# Reshaping a nanobody against a bacteriocin immunity protein

The target is a bacteriocin immunity protein from Companilactobacillus: MKMTDNTEAKKVLSELYTDINSDKEVDKDDYSKNLVLRTYNLLDKNYSFSYLFGRLKDDTQIARTLGVIKNGKDYEEKITYFAKGANYAIY

The starting nanobody, numbered sequentially along its chain: EVQLVESGGGLVQPGRSLTLSCAASGFTSPPPAMGWYRQAPGKQRELVAAIVFDFPNYADSVKGRFTISRDNAKNSIYLQMNSLRPEDTALYYCAAYDVDTNKDYWGQGTQVTVSS

The predicted pose of the binder on its target:
């Protein structure tokens, strides 16, 4: 399986998890933390970016969490970019 | 069951180094996120360093001085603490997040004291 562009997406998800887990307002949001880590784990599988990041983009709990954390707007933009214009995990 | 056991804390002089270790046991699969937190007297617990899959992340106050690492064969993480300052004095906790159980797990903590 060939994963040509997943390093940046993995980095973004790792940073997002860390920012959620470091923010006292949302560090108990186990749902969002779990979804981010599961999405990271699926980047090396045979799923498209539009599916994986579309799921994150449309999740209402993720949206609320992004409204709380520092740099949440930046994460929203990156997730939207991956969902619509990022390279796919092919295979 | 699940255990996180920290070791390596102690009393050291400013400018010296310590290495903290955390051995994890009882997990069905390796937790994807593990890290170090600290709590100083009169302060809230704060993130020091975390490793999430392959990516380390650090609090600004420790960047360049502390290094987190993971040994998957030993199911352990480490915190190399260099150039220690009195402000690093705290109880240091190992923590892990398990996606399968959707739970945080915490060790008992190891005391680091940096003083003359």
């Amino acid at each position: 399986m060939k994963m040509t562009d997943n390093t940046e997406a993995k980095k973004v998800l790792s940073e997002l998890y860390t920012d959620i887990n470091s923010d006292k307002e949302v560090d108990k949001d186990d749902y969002s933390k779990n979804l981010v880590l599961r999405t990271y784990n699926l980047l090396d599988k045979n799923y498209s970016f539009s599916y994986l990041f579309g799921r994150l983009k449309d999740d209402t709990q993720i949206a609320r969490t992004l409204g709380v954390i520092k740099n949440g707007k930046d994460y929203e933009e990156k997730i939207t970019y991956f969902a619509k214009g990022a390279n796919y995990a092919i295979y | 069951e699940v255990q996180l056991v920290e070791s390596g804390g102690g009393l050291v002089q400013p400018g010296r180094s310590l290495t903290l270790s955390c051995a994890a046991s009882g997990f069905t699969s390796p937790p994807p996120a593990m890290g170090w937190y600290r709590q100083a007297p009169g302060k809230q617990r704060e993130l020091v360093a975390a490793i999430v899959f392959d990516f380390p992340n650090y609090a600004d106050s420790v960047k360049g001085r502390f290094t987190i690492s993971r040994d998957n064969a030993k199911n352990s993480i480490y915190l190399q603490m260099n150039s220690l300052r009195p402000e690093d004095t705290a109880l240091y906790y190992c923590a892990a997040y398990d996606v399968d159980t959707n739970k945080d797990y915490w060790g008992q903590g190891t005391q680091v004291t940096v003083s003359s």

Every structure and outcome here comes from computational prediction, with nothing measured in an assay.

## 1. What does Asp104→Leu do?

The binder's Asp104, in CDR3, forms a salt bridge with target Lys33 but sits near the target's like-charged Asp30. The variant comes out far behind the starting design in the prediction. It has no reliable placement, and losing the salt bridge may outweigh any relief from repulsion.

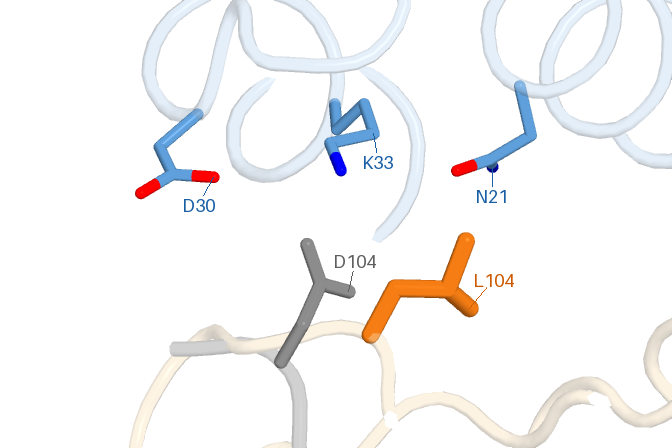
Asp104→Leu, with the old side chain gray, the new one orange, and target Asn21, Asp30 and Lys33 blue. These views use one predicted model apiece and draw its polar contacts as dashes; a bond that most other predictions lack is treated as absent in the text.

## 2. How do Ala33→Ile and Phe53→Val fare?

Ala33 in CDR1 touches target Tyr17, while Phe53 in CDR2 rests against target Leu37, Tyr40 and Asn41. This pair falls far behind. Its docking is uncertain, but isoleucine could crowd Tyr17, or valine could leave the ring's patch uncovered.

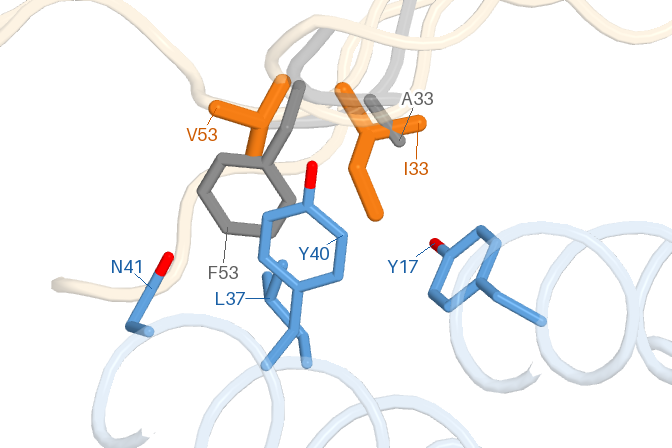
Ala33→Ile and Phe53→Val beside target Tyr17, Leu37, Tyr40 and Asn41.

## 3. What happens with Asn57→Ser?

Asn57 in CDR2 hydrogen-bonds to target Ser14 and Thr18. The prediction puts serine far behind, without settling on a binding mode. Serine can also form hydrogen bonds, but may be too short to reach these partners.

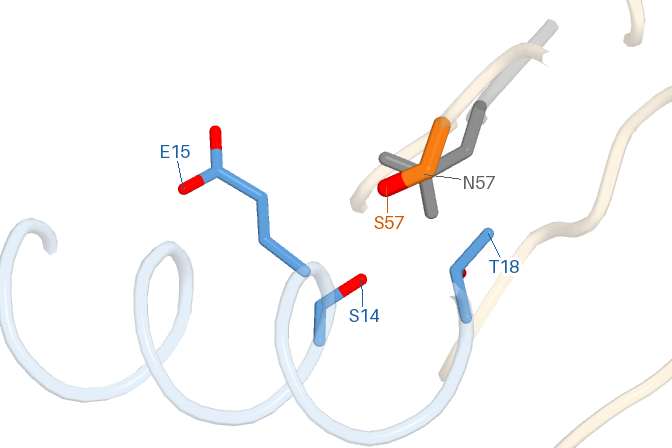
Asn57→Ser beside target Ser14, Glu15 and Thr18.

## 4. What about Val52→Gln with Phe55→Gln?

In CDR2, Val52 meets target Ser14 and Tyr17, and Phe55 lies against target Lys10, Lys11, Ser14 and Tyr40. The variant lands far behind. No dependable complex emerges, perhaps because burying polar amides is costly without hydrogen-bond partners.

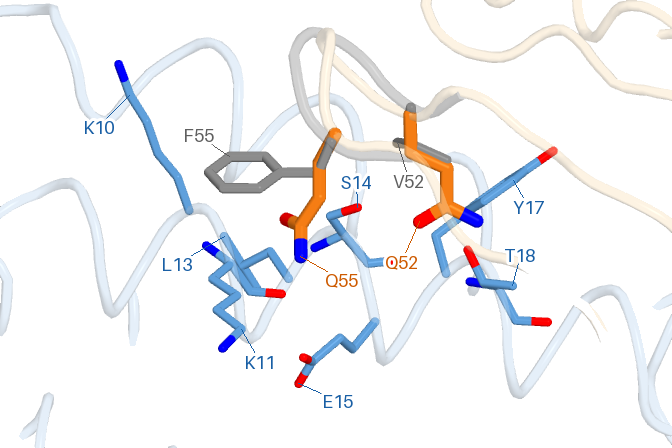
Val52→Gln and Phe55→Gln overlaid on the earlier pose, near target Lys10, Lys11, Ser14 and Tyr17.

## 5. Where do Val52→Trp and Tyr97→Asp lead?

Val52 shares target Tyr17 with CDR3's Tyr97, which also touches target Lys33, Asn34 and Leu37 and hydrogen-bonds to the backbone of Asp30. The result is far behind, with its geometry unresolved. Tryptophan may be too bulky, while aspartate removes a ring and could repel target Asp30.

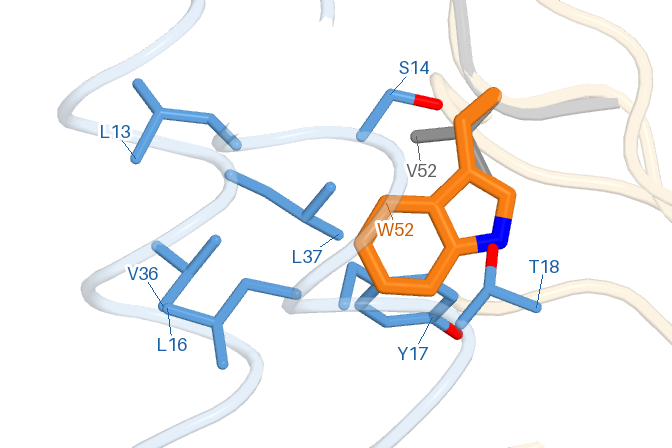
Val52→Trp overlaid on the earlier pose, near target Ser14, Tyr17 and Leu37.

## 6. How do Phe53→Leu and Tyr97→Trp compare?

Both original binder rings touch target Leu37. Their replacements come out far behind, and the nanobody cannot be placed with confidence. Both are still largely hydrophobic, which suggests that shape matters at one or both sites.

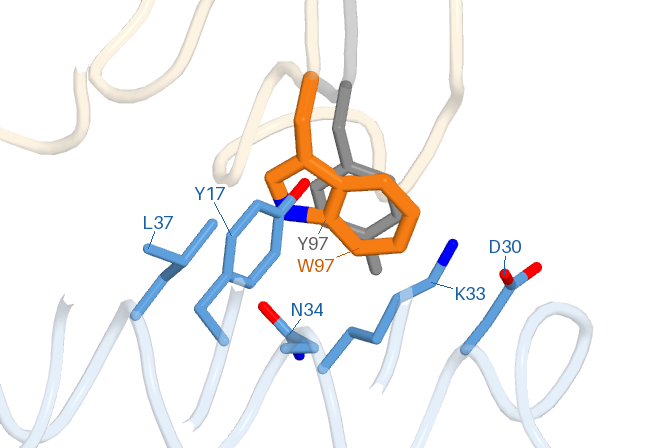
Tyr97→Trp among target Tyr17, Asp30, Lys33, Asn34 and Leu37.

## 7. What follows from Ala33→Met and Phe55→Ala?

The binder's small Ala33 meets target Tyr17, and its large Phe55 covers the target patch around Lys10 and Tyr40. Reversing those sizes leaves the variant far behind. Its contacts are uncertain, though methionine might crowd one site or alanine leave a gap at the other.

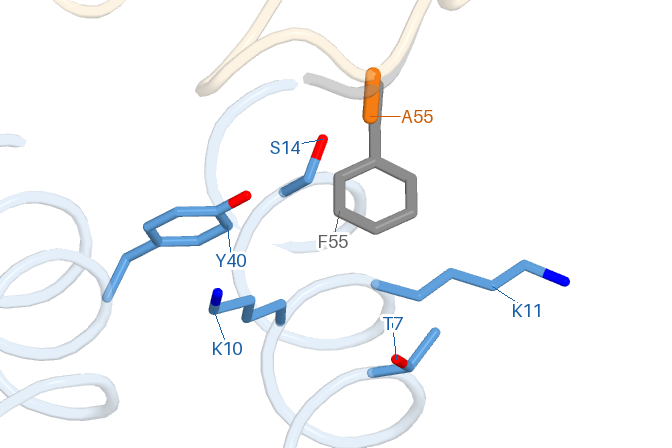
Phe55→Ala overlaid on the earlier pose, near target Lys10, Lys11, Ser14 and Tyr40.

## 8. What do Val52→Leu and Phe55→Tyr change?

These substitutions add a carbon and a hydroxyl, respectively, to binder residues that both touch target Ser14. In the prediction they finish far behind, with no convincing arrangement. The fit around Ser14 may leave little spare room.

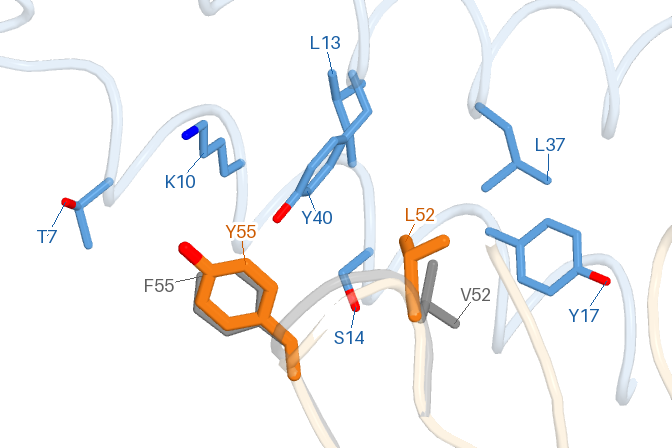
Val52→Leu and Phe55→Tyr overlaid on the earlier pose, near target Lys10, Ser14, Tyr17 and Tyr40.

## 9. How does Phe53→Met with Asn57→Gln perform?

The binder's Phe53 covers target Leu37, Tyr40 and Asn41, while its Asn57 bonds to target Ser14 and Thr18. This variant ends up far behind. Its position is unsettled, and the more flexible side chains may cost more to hold in place.

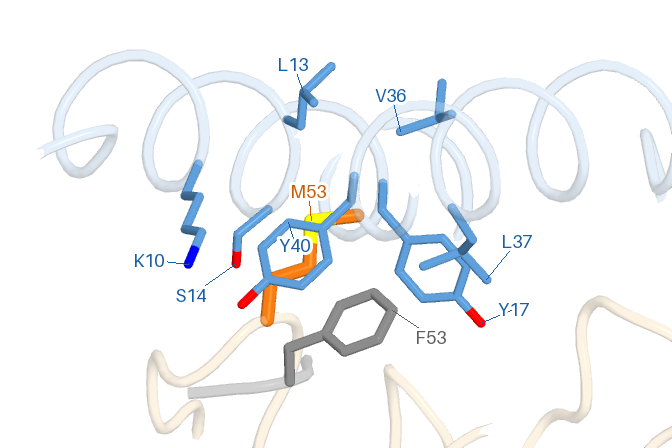
Phe53→Met near target Tyr17, Leu37 and Tyr40.

## 10. What comes of Tyr97→Phe and Val99→Ser?

In CDR3, Tyr97 bonds to the target's Asp30 backbone, and Val99 leans on target Asn34 and Arg38, hydrogen-bonding to both through its own backbone. The pair comes out behind. Phe97 retains only target Asn34 and Leu37, and Ser99 makes no lasting contact. Losing the hydroxyl and the branched side chain together may loosen the loop.

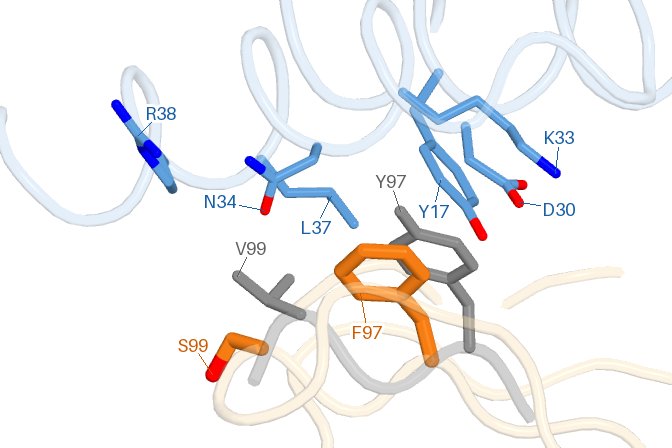
Tyr97→Phe and Val99→Ser beside target Asp30, Asn34, Leu37 and Arg38.

## 11. What does Val52→Tyr do alone?

The binder's Val52 sits against target Ser14 and Tyr17. Tyrosine drops the design far behind. No trustworthy structure shows why, but this single substitution suggests that a large ring does not fit here.

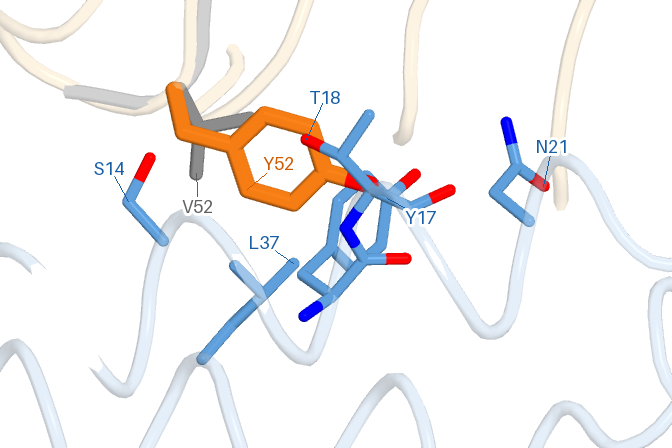
Val52→Tyr overlaid on the earlier pose, near target Ser14, Tyr17 and Thr18.

## 12. How does Asn57→His fare?

The binder's Asn57 hydrogen-bonds to target Ser14 and Thr18 and rests on the latter. Histidine comes out ahead in the prediction and joins the working design. It gives up the Thr18 bond, keeps the Ser14 bond, and lies against target Ser14, Glu15 and Thr18. Elsewhere, binder Tyr97 gains a hydrogen bond to target Asn34. The imidazole probably helps by covering more of the helix while still offering a polar partner.

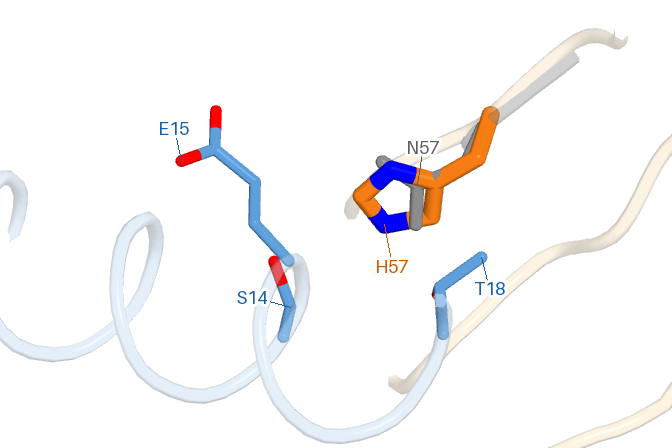
Asn57→His beside target Ser14, Glu15 and Thr18.

## 13. What happens with Val52→Ala and Phe53→Leu?

These CDR2 neighbors reach different target patches: Val52 meets Ser14 and Tyr17, and Phe53 meets Leu37, Tyr40 and Asn41. Trimming both puts the variant far behind the working design. The docking becomes doubtful, possibly because too little nonpolar surface remains to seat the loop.

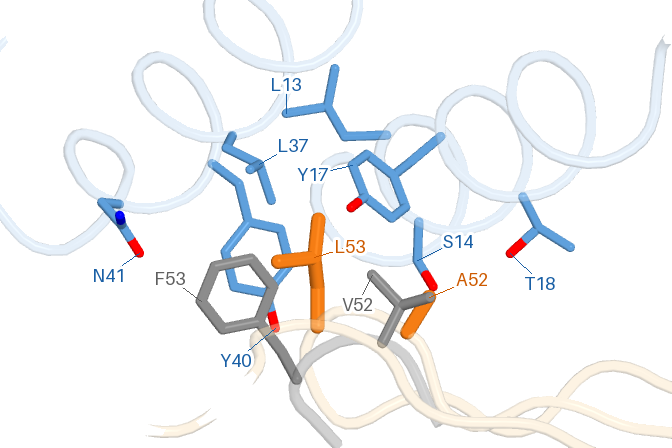
Val52→Ala and Phe53→Leu near target Ser14, Tyr17, Leu37 and Tyr40.

## 14. What about Val99→Thr with Asn102→Arg?

In CDR3, Val99 touches target Asn34 and Arg38, and Asn102 now touches target Asp30 and Asn34. The prediction places this variant ahead, so both substitutions carry forward.

Thr99 keeps the backbone bonds to target Asn34 and Arg38 and shifts its packing to Leu37. Threonine's valine-like branching may preserve the loop's shape. Arg102 touches target Asn34 but approaches the positive Arg38, and binder Tyr97 loses its Asn34 bond, so the contacts do not readily explain the gain.

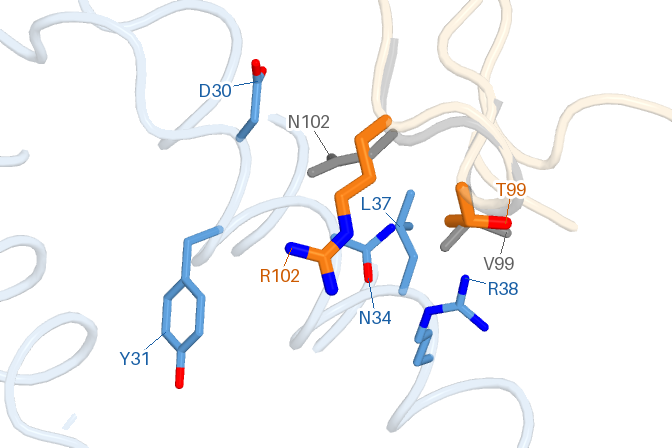
Val99→Thr and Asn102→Arg near target Asp30, Asn34, Leu37 and Arg38.

## 15. Where do Ala33→Phe and Phe55→Asp lead?

The binder's Ala33 adjoins target Tyr17, and its Phe55 contacts target Lys10, Lys11, Ser14 and Tyr40. The variant falls far behind, lacking a clear binding mode. Phenylalanine may overfill position 33. Aspartate could attract the lysines, but it cannot replace a ring's broad packing surface.

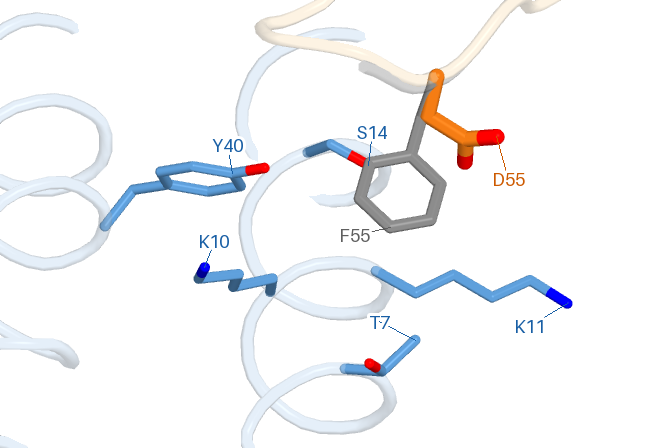
Phe55→Asp overlaid on the earlier pose, near target Lys10, Lys11, Ser14 and Tyr40.

## 16. What do His57→Asn and Arg102→Ser change?

The binder's His57 covers target Ser14, Glu15 and Thr18, and its Arg102 touches target Asn34 near Arg38. This pair comes out behind, leaving the working design unchanged.

Asn57 regains the bond to target Thr18 but loses Glu15, while Ser102 touches target Asp30 and bonds to Asn34. Binder Tyr97 trades its Asp30 bond for one to Asn34, and binder Thr99 loses its own Asn34 bond. Giving up histidine plausibly contributes, given variant 12, but serine's share is unknown.

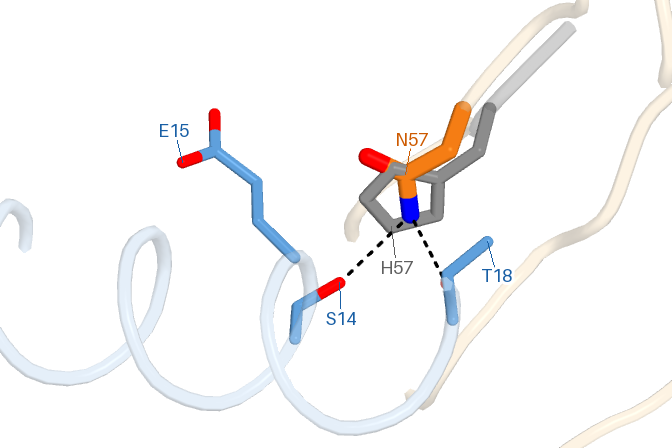
His57→Asn beside target Ser14, Glu15 and Thr18.

## 17. How do Phe53→Tyr and Tyr97→Phe compare?

The binder's Phe53 meets target Leu37, Tyr40 and Asn41. Its Tyr97 touches target Tyr17, Lys33 and Leu37 and bonds to the Asp30 backbone. The variant comes out ahead, and both substitutions are kept.

Tyr53 loses target Asn41 but hydrogen-bonds to the Leu37 backbone, and Phe97 nestles among target Tyr17, Asp30, Lys33, Asn34 and Leu37. Binder Thr99 swaps its Asn34 bond for packing, while binder Arg102 leaves target Arg38 and reaches Asp30 and Tyr31. The new bond or the resettled CDR3 could explain the gain. Phe97 also appeared in variant 10, which fell behind, so it cannot be credited alone.

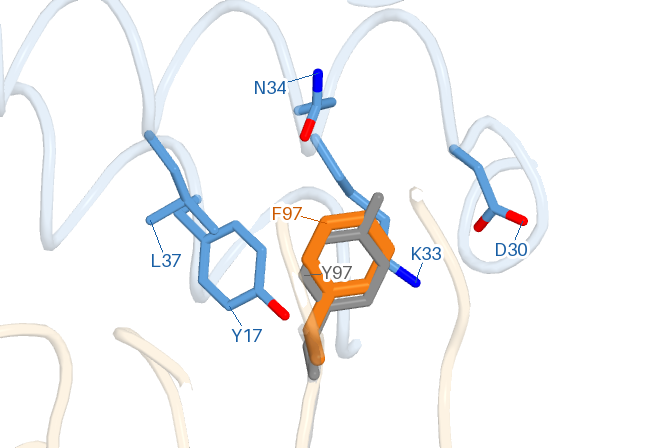
Tyr97→Phe among target Tyr17, Asp30, Lys33, Asn34 and Leu37.

## What this target wants

The best design carries Phe53→Tyr, Asn57→His, Tyr97→Phe, Val99→Thr and Asn102→Arg, and comes out far ahead of the start in the prediction.

Its sequence is: EVQLVESGGGLVQPGRSLTLSCAASGFTSPPPAMGWYRQAPGKQRELVAAIVYDFPHYADSVKGRFTISRDNAKNSIYLQMNSLRPEDTALYYCAAFDTDTRKDYWGQGTQVTVSS

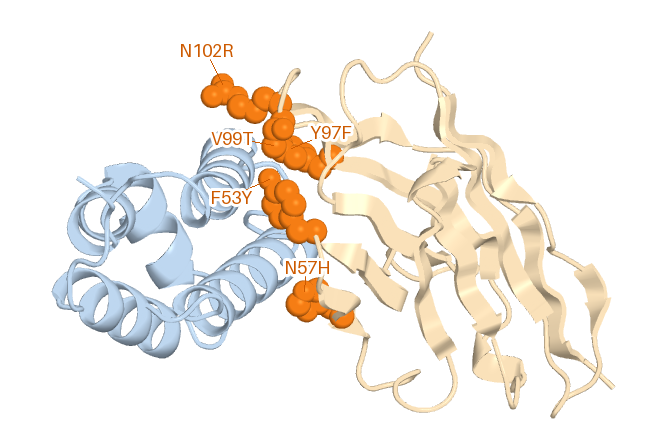
The final complex, with the target pale blue, the binder pale orange and the substituted side chains as orange spheres.

The predictions favor a binder that lays aromatic rings against the target's helices. In CDR2, that means Tyr53 on target Leu37 and Tyr40, Phe55 beside target Lys10 and Lys11, and His57 across target Ser14, Glu15 and Thr18. Only histidine's benefit is isolated by a single substitution.

In CDR3, they favor a phenyl ring at 97 against target Tyr17 and Leu37, a small branched residue at 99, arginine at 102 in combination with Thr99, and Asp104 paired with target Lys33.

The predictions also favor keeping the binder's Ala33 and Val52 compact against target Tyr17. Although most of the evidence comes from paired substitutions, they argue against enlarging position 33, resizing 52, replacing Phe55, removing the rings at 53 or 97, shortening 57 to serine, or exchanging the charge at 104 for leucine.